# Fitting a nanobody to a HicB-like antitoxin

Our target is a bacterial protein containing a HicB-like antitoxin domain, from a toxin-antitoxin system.

Target sequence: MSKLQYPFNISVLPPEEGGGYLIEFPDLPGCISDGETIDEAIANGKDALFCWIETSKQYGDEVPQPRSINNASCNAQ

The site spans a strand, a neighbouring helix and nearby loops. It is rich in acidic side chains, with nonpolar ones among them. Our binder, a nanobody, meets it mainly through the CDR2 and CDR3 loops.

Starting sequence: QVQLVETGGGLVQAGGSLRLSCAASGRTFIDYNMAWFRQAPGTEREFVALIYLSGNTYYADSVKGRFVISRDNDKNMAYLQMNSLKSEDTAIYYCGAIRVGTRISGRSPDALDYWGQGTQVTVSS

Co-folded model of the target and the binder:
């Protein structure tokens, strides 16, 4: 069973933003997280991804498909 | 639409321990990273500790090794175990919540979506 995989960007947070690393998911507007290390930012980012998608489903919104997907979670019938 | 209530504050002798609790109600607790801040008289609120939903933690240098933040997602609780307390730890301690996935979980007071009303911790010599 394939999972939807969303691409992400990692960037450095400046000290005035608390330092560390930002993770953001371009296909999911406003889906972001952070961490002290890149590995922590990725782990926290996976939780952000899950929470963003679950919130979208809770309100009945369509979840945007990732740029590299071929089997969306929503099939046309 | 999250309410946060801190408990466990009080008077304690230097070198002693206290455990603060933060009860969350409203939206699902697993939507939030949780933090503790504190404010002593005449100062700005300062970051104490942060726990991500993932379990990753981060501490201010002044409390590292003495304080332990934890969470119990089944009970919608966050905790701050404070050991080896010093007079400098005297402050009002605030529990805070940062919504996962929509905001940087920072160490600035401006990063928090919700605040509790605070609980007083007083460390006597």
């Amino acid at each position: 069973m394939s999972k939807l995989q969303y691409p992400f960007n990692i960037s450095v947070l400046p000290p005035e933003e608390g330092g560390g690393y930002l993770i953001e998911f371009p296909d999911l507007p406003g889906c972001i997280s952070d961490g002290e290390t890149i590995d922590e930012a990725i782990a926290n980012g996976k939780d952000a991804l899950f929470c963003w998608i679950e919130t979208s489903k809770q309100y009945g919104d369509e979840v945007p498909q990732p740029r590299s997907i071929n089997n969306a979670s929503c099939n046309a019938q | 639409q999250v309410q946060l209530v801190e408990t466990g504050g009080g008077l304690v002798q230097a070198g002693g321990s206290l455990r603060l609790s933060c009860a969350a109600s409203g939206r699902t607790f697993i939507d939030y990273n949780m933090a503790w801040f504190r404010q002593a008289p005449g100062t700005e609120r300062e970051f104490v500790a942060l726990i991500y939903l993932s379990g990753n933690t981060y501490y201010a240098d002044s409390v590292k090794g003495r304080f332990v933040i934890s969470r119990d997602n089944d009970k919608n609780m966050a905790y701050l175990q404070m050991n080896s307390l010093k007079s400098e730890d005297t402050a009002i301690y605030y529990c805070g919540a940062i919504r996962v996935g929509t905001r940087i979980s920072g160490r600035s007071p401006d990063a928090l979506d919700y605040w509790g009303q605070g609980t007083q911790v007083t460390v006597s010599s």

All structures and outcomes here are computed, and none has been checked by experiment. Numbering runs sequentially along each chain and follows no antibody scheme. Mutated residues always belong to the binder, and the partners they touch belong to the target.

## CDR2 and its CDR3 neighbours

We begin with S54I and N56D. Binder S54 hydrogen-bonds to target N44 and, through its backbone, to D47; N56 also bonds to N44 and rests against E40. The variant is a poorer predicted binder. It has no reliable pose, but losing a hydroxyl and bringing an acid toward acids could both hurt.

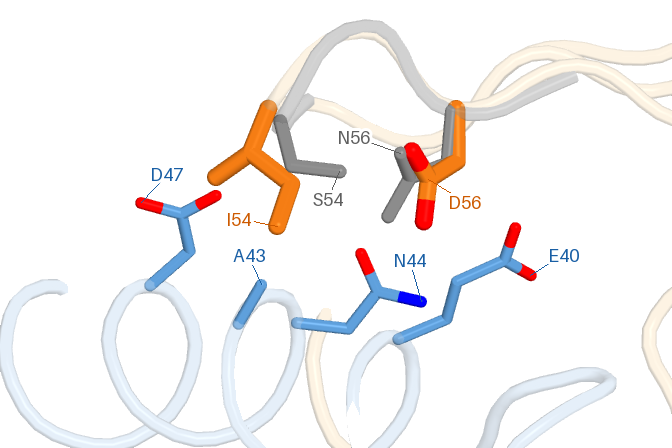
S54I and N56D laid onto the earlier pose near target E40, N44 and D47, with old side chains gray, new ones orange and target residues blue. Each close-up shows one of several predicted models, with close polar atoms joined by dashes; the text follows the consensus of the predictions, so the two can differ.

Back at the starting design, we try N56Y and Y58R, replacing that asparagine and a tyrosine lying against target E36. The pair is predicted to strengthen binding greatly, and both mutations carry forward. Y56 covers E40 and A43, while R58 keeps the E36 contact, forms a salt bridge with D34 and bonds to the backbone of G18 and G19. A positive group rich in hydrogen-bond donors plausibly suits these oxygens, though either mutation may contribute.

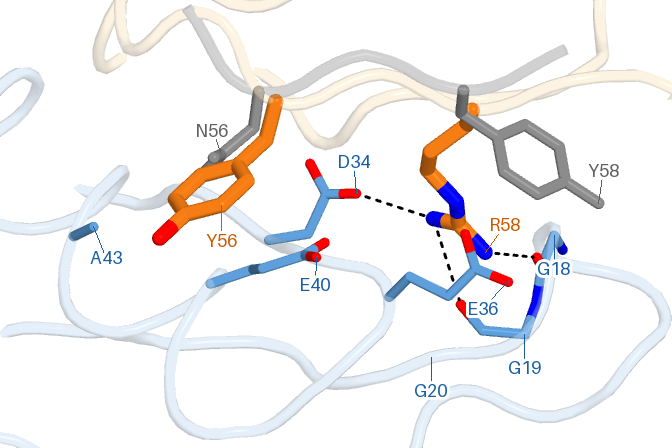
N56Y and Y58R with target G18, G19, D34, E36, E40 and A43.

Into this best design so far go S54I and G101D. The serine bonds to N44 and D47, and the glycine pairs backbone to backbone with I32. Predicted binding is far weaker. No dependable pose emerges, so crowding and charge repulsion remain guesses.

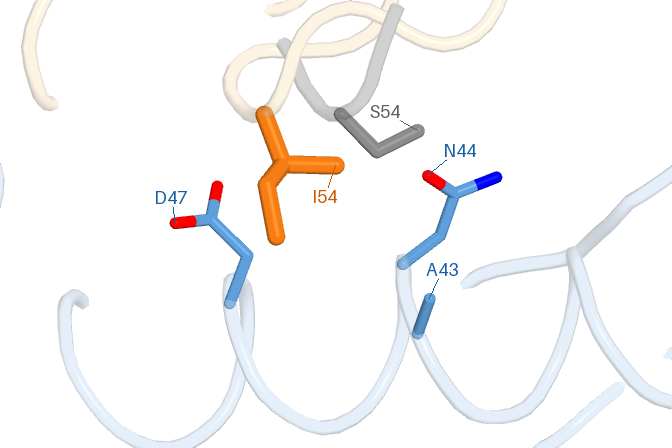
S54I beside target A43, N44 and D47.

L53Y and S105R change a leucine resting on D47 and a serine whose backbone bonds to D34. Together they are predicted to weaken binding. Y53 still meets D47, but R105 only grazes E17, and binder S54 loses its backbone bond to D47. Added positive charge seems to need a well-placed partner.

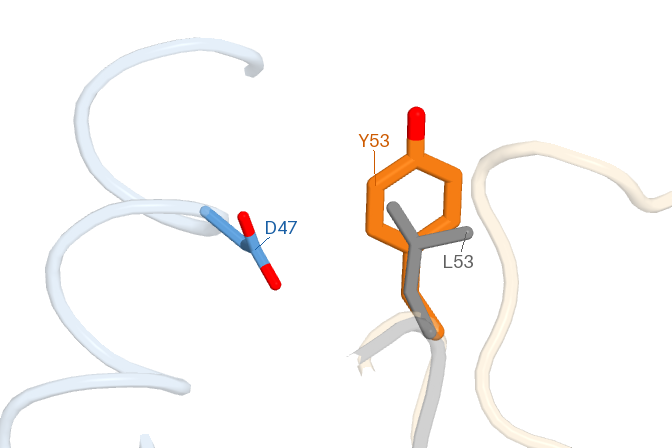
L53Y beside target D47.

## Around target D34 and E40

Now take R58Y and I104P. The arginine links D34, E36, G18 and G19; the isoleucine touches L13, L22 and D34. We get a poorer predicted binder than the best design so far. Y58 retains only E36, P104 lies against L22 and I32, and binder R99 loses a hydrogen bond to target T55. The missing salt bridge is a likely cost.

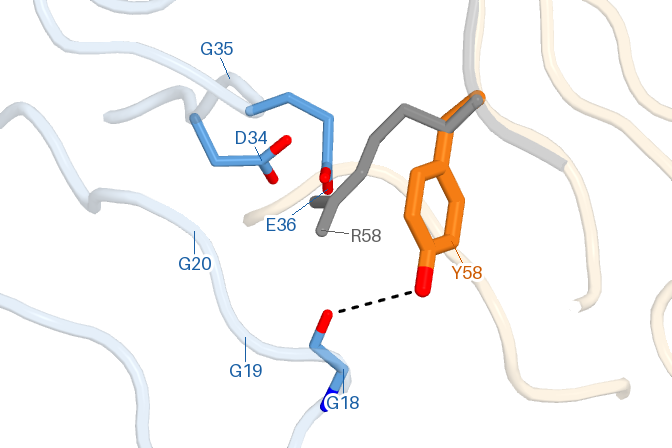
R58Y among target G18, G19, D34 and E36.

R58Y appears again with V100I, at a valine touching D47, A48 and C51. This combination is also predicted to weaken binding. I100 keeps the valine's partners, while Y58 holds only E36 and the R99 bond again disappears. Suspicion falls on the mutation these variants share.

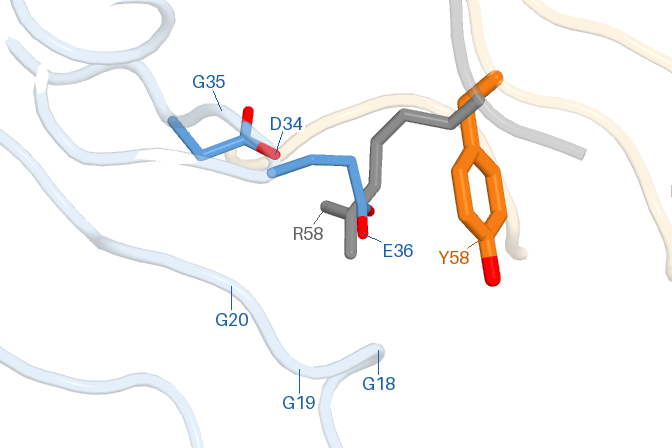
R58Y with target G18, G19 and D34 through E36.

What about Y52F and Y56W? Binder Y52 bonds to D34 and leans on D34 and N44, while Y56 covers E40 and A43. The result is a much poorer predicted binder. F52 preserves the packing but has no hydroxyl for D34, and W56 gives up A43. An aromatic ring alone may be insufficient at position 52.

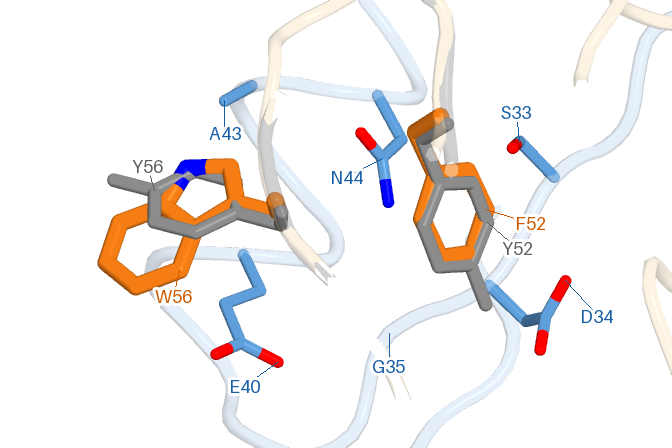
Y52F and Y56W with target D34, E40, A43 and N44.

Y56F and R58K alter the ring on E40 and A43 and the arginine spanning D34, E36 and the glycine loop. Modelled binding weakens. F56 keeps its partners and K58 keeps the salt bridge, but the bonds to G18 and G19 vanish. Arginine's forked tip probably offers something beyond charge.

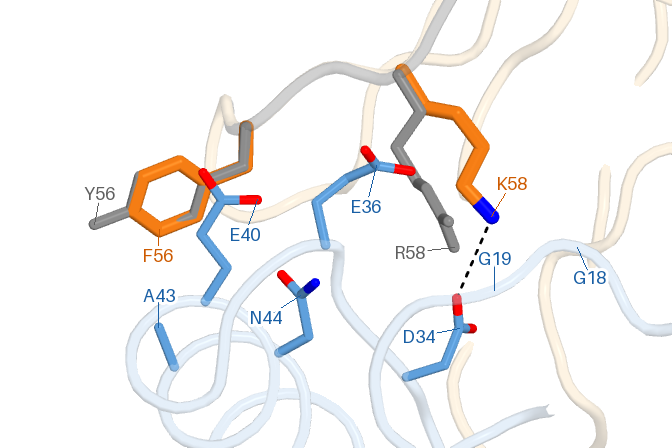
Y56F and R58K with target G18, G19, D34, E40 and A43.

## The glycine loop and the edges of the site

Next come S54G and R107I. The serine bonds to N44 and D47; the arginine, in the best design so far, simply rests on G18. These mutations are predicted to weaken binding. I107 still meets G18, whereas G54 merely brushes D47, so the lost serine bonds are a plausible cause.

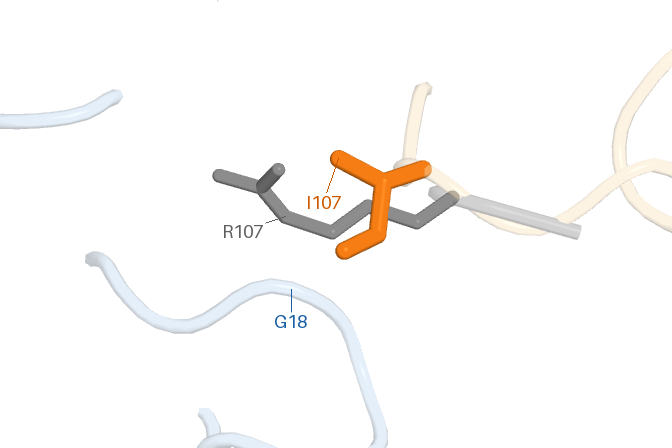
R107I beside target G18.

R107G alone removes the side chain lying on G18. It gives a poorer predicted binder. G107 makes no lasting contact, binder G101 and S105 lose their backbone bonds to I32 and D34, and R58 stops leaning on E36. Perhaps R107 helps hold CDR3 in shape.

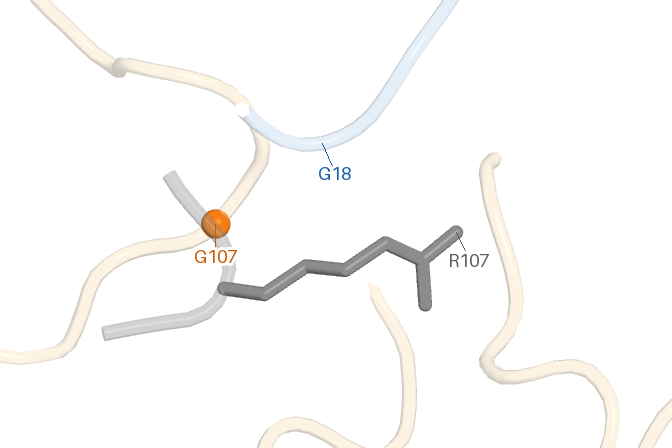
R107G beside target G18.

With L53N and T102V, we change the leucine on D47 and a threonine that skims G30 and I32. Predicted binding declines. V102 stays peripheral and N53 scarcely reaches D47. Binder Y52 gains a bond to the D34 backbone, apparently too little to offset the loss of S54's bond to D47 and R99's to T55.

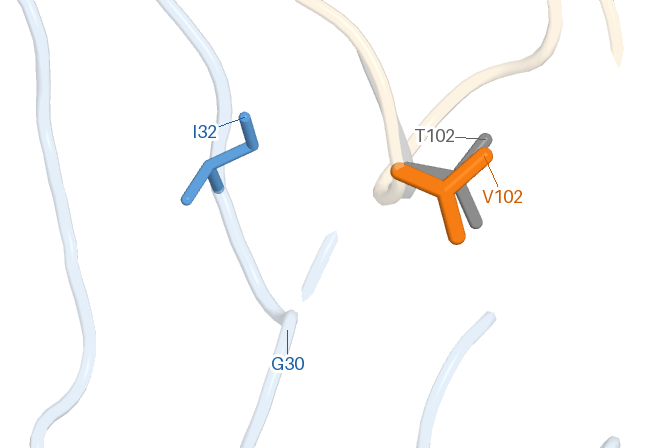
T102V near target G30 and I32.

R58Q and R107P replace the arginine bridging to D34 and the one on G18. The variant is a far poorer predicted binder and cannot be placed with confidence. Removing positive charges opposite an acidic surface is a likely problem, and proline may also distort the loop.

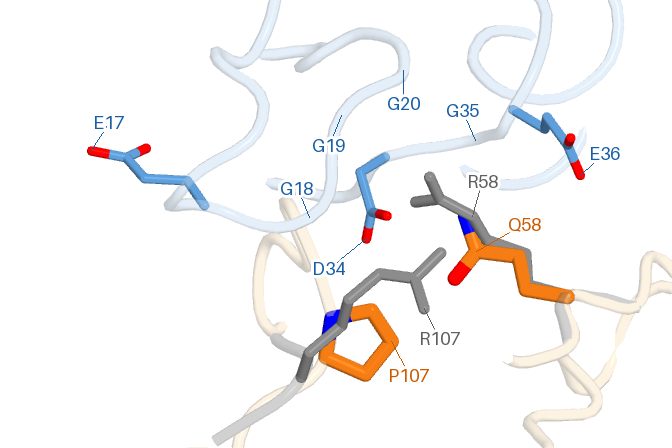
R58Q and R107P laid onto the earlier pose near target E17, G18, D34 and E36.

## Along the target helix

Consider Y56K and R107L, at the ring covering E40 and A43 and the arginine touching G18. They are predicted to weaken binding sharply. Lysine might look attractive beside E40, but without a trustworthy pose, contacts cannot explain the result.

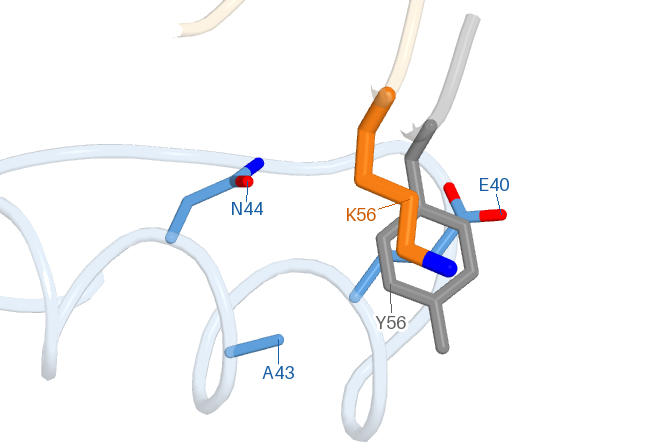
Y56K near target E40, A43 and N44.

D31Y changes a CDR1 residue that just reaches C51, and L53P accompanies it at the leucine on D47. This is a poorer predicted binder. Y31 settles against F50 and C51, but P53 largely leaves D47, and binder S54, R58 and I104 each give up contact. Proline may reshape CDR2, masking any benefit from the tyrosine.

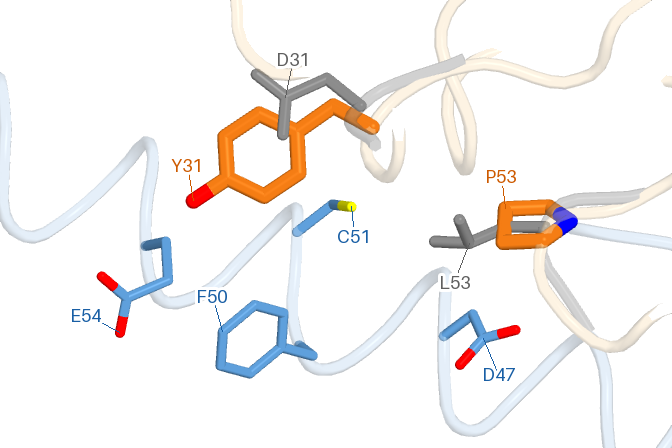
D31Y and L53P with target D47, F50 and C51.

S54K, by itself, replaces the serine bonded to N44 and D47. Expected binding falls steeply. The lysine touches A43 and even forms a salt bridge with D47, yet the N44 bond is gone. Alongside the isoleucine and glycine variants, this suggests that position 54 suits a small hydrogen-bonding side chain.

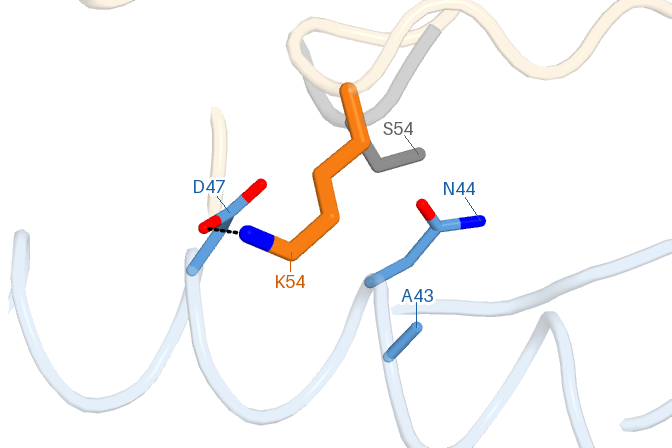
S54K with target A43, N44 and D47.

## On either side of the target strand

We turn to Y52W and G101F. The tyrosine bonds to D34 and touches N44; the glycine offers only its backbone to I32. The pair is predicted to strengthen binding and joins the best design so far.

Binder W52 hydrogen-bonds to both the side chain and backbone of D34, and lies against G35 and N44. F101 preserves the I32 bond while nestling among target C31, A48, C51 and W52. Nearby, binder R103 gains L13 and a salt bridge to E17, although V100 and I104 lose some packing. Burying a ring in a nonpolar patch while keeping a donor for D34 could explain the gain, but we cannot divide the credit.

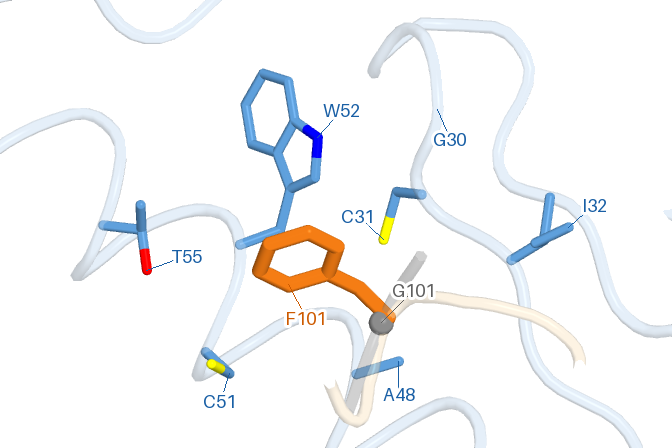
G101F among target C31, I32, A48, C51 and W52.

On that background, T102H replaces a threonine whose backbone now bonds to that of I32. The variant is a better predicted binder, so the histidine stays. H102 itself only skims G30 and I32, while neighbouring binder R103 gains a salt bridge to D34 and leaves L22. The benefit may be indirect, through the way the loop sits.

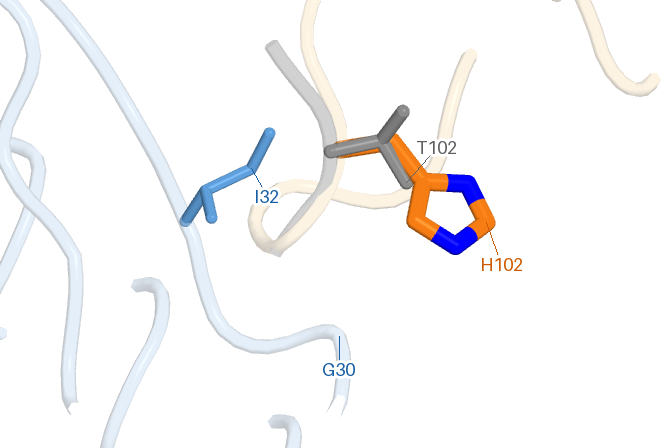
T102H near target G30 and I32.

R103H changes that neighbour, which touches L13 and I32, bridges to E17 and D34, and bonds to the E17 backbone. The mutation is predicted to weaken binding. H103 lies against L13, L22 and I32 but makes none of those polar links, probably because histidine is shorter and mostly uncharged.

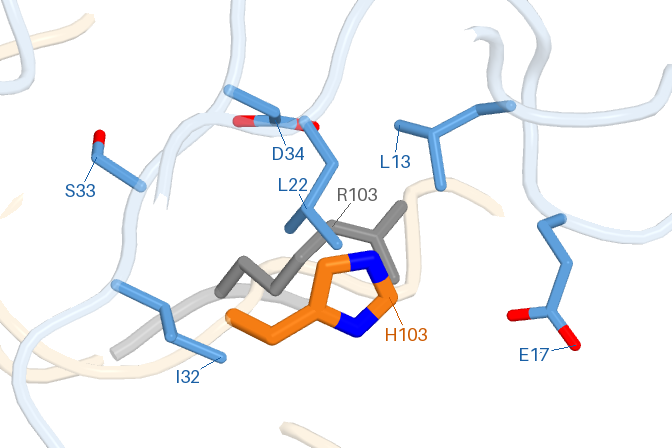
R103H with target L13, E17, L22, I32 and D34.

## The interface as a whole

The best design overall carries Y52W, N56Y, Y58R, G101F and T102H. It is a far better predicted binder than the start, with a confidently modelled interface.

Final sequence: QVQLVETGGGLVQAGGSLRLSCAASGRTFIDYNMAWFRQAPGTEREFVALIWLSGYTRYADSVKGRFVISRDNDKNMAYLQMNSLKSEDTAIYYCGAIRVFHRISGRSPDALDYWGQGTQVTVSS

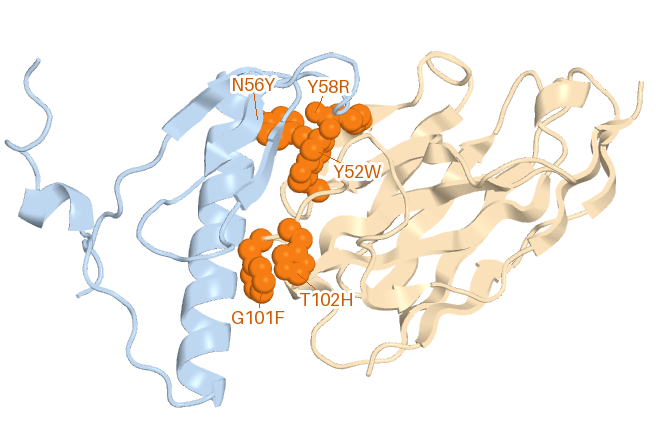
The final complex, with the target pale blue, the binder pale orange and side chains that differ from the start as orange spheres.

So what does this target want? The predictions favor surrounding its D34 with arginines at binder positions 58 and 103 and an aromatic hydrogen-bond donor at 52. Along the helix they favor leucine at 53, a small serine at 54 and tyrosine at 56. In CDR3 they favor phenylalanine at 101, filling the nonpolar patch with its backbone still paired to target I32, and histidine beside it at 102.

They disfavor bulk at 54, replacing the arginines at 58, 103 or 107, and the prolines tried, although those always came with another mutation. Even on this acidic surface, positive charge appears to pay only where it fits the surrounding hydrogen bonds and packing.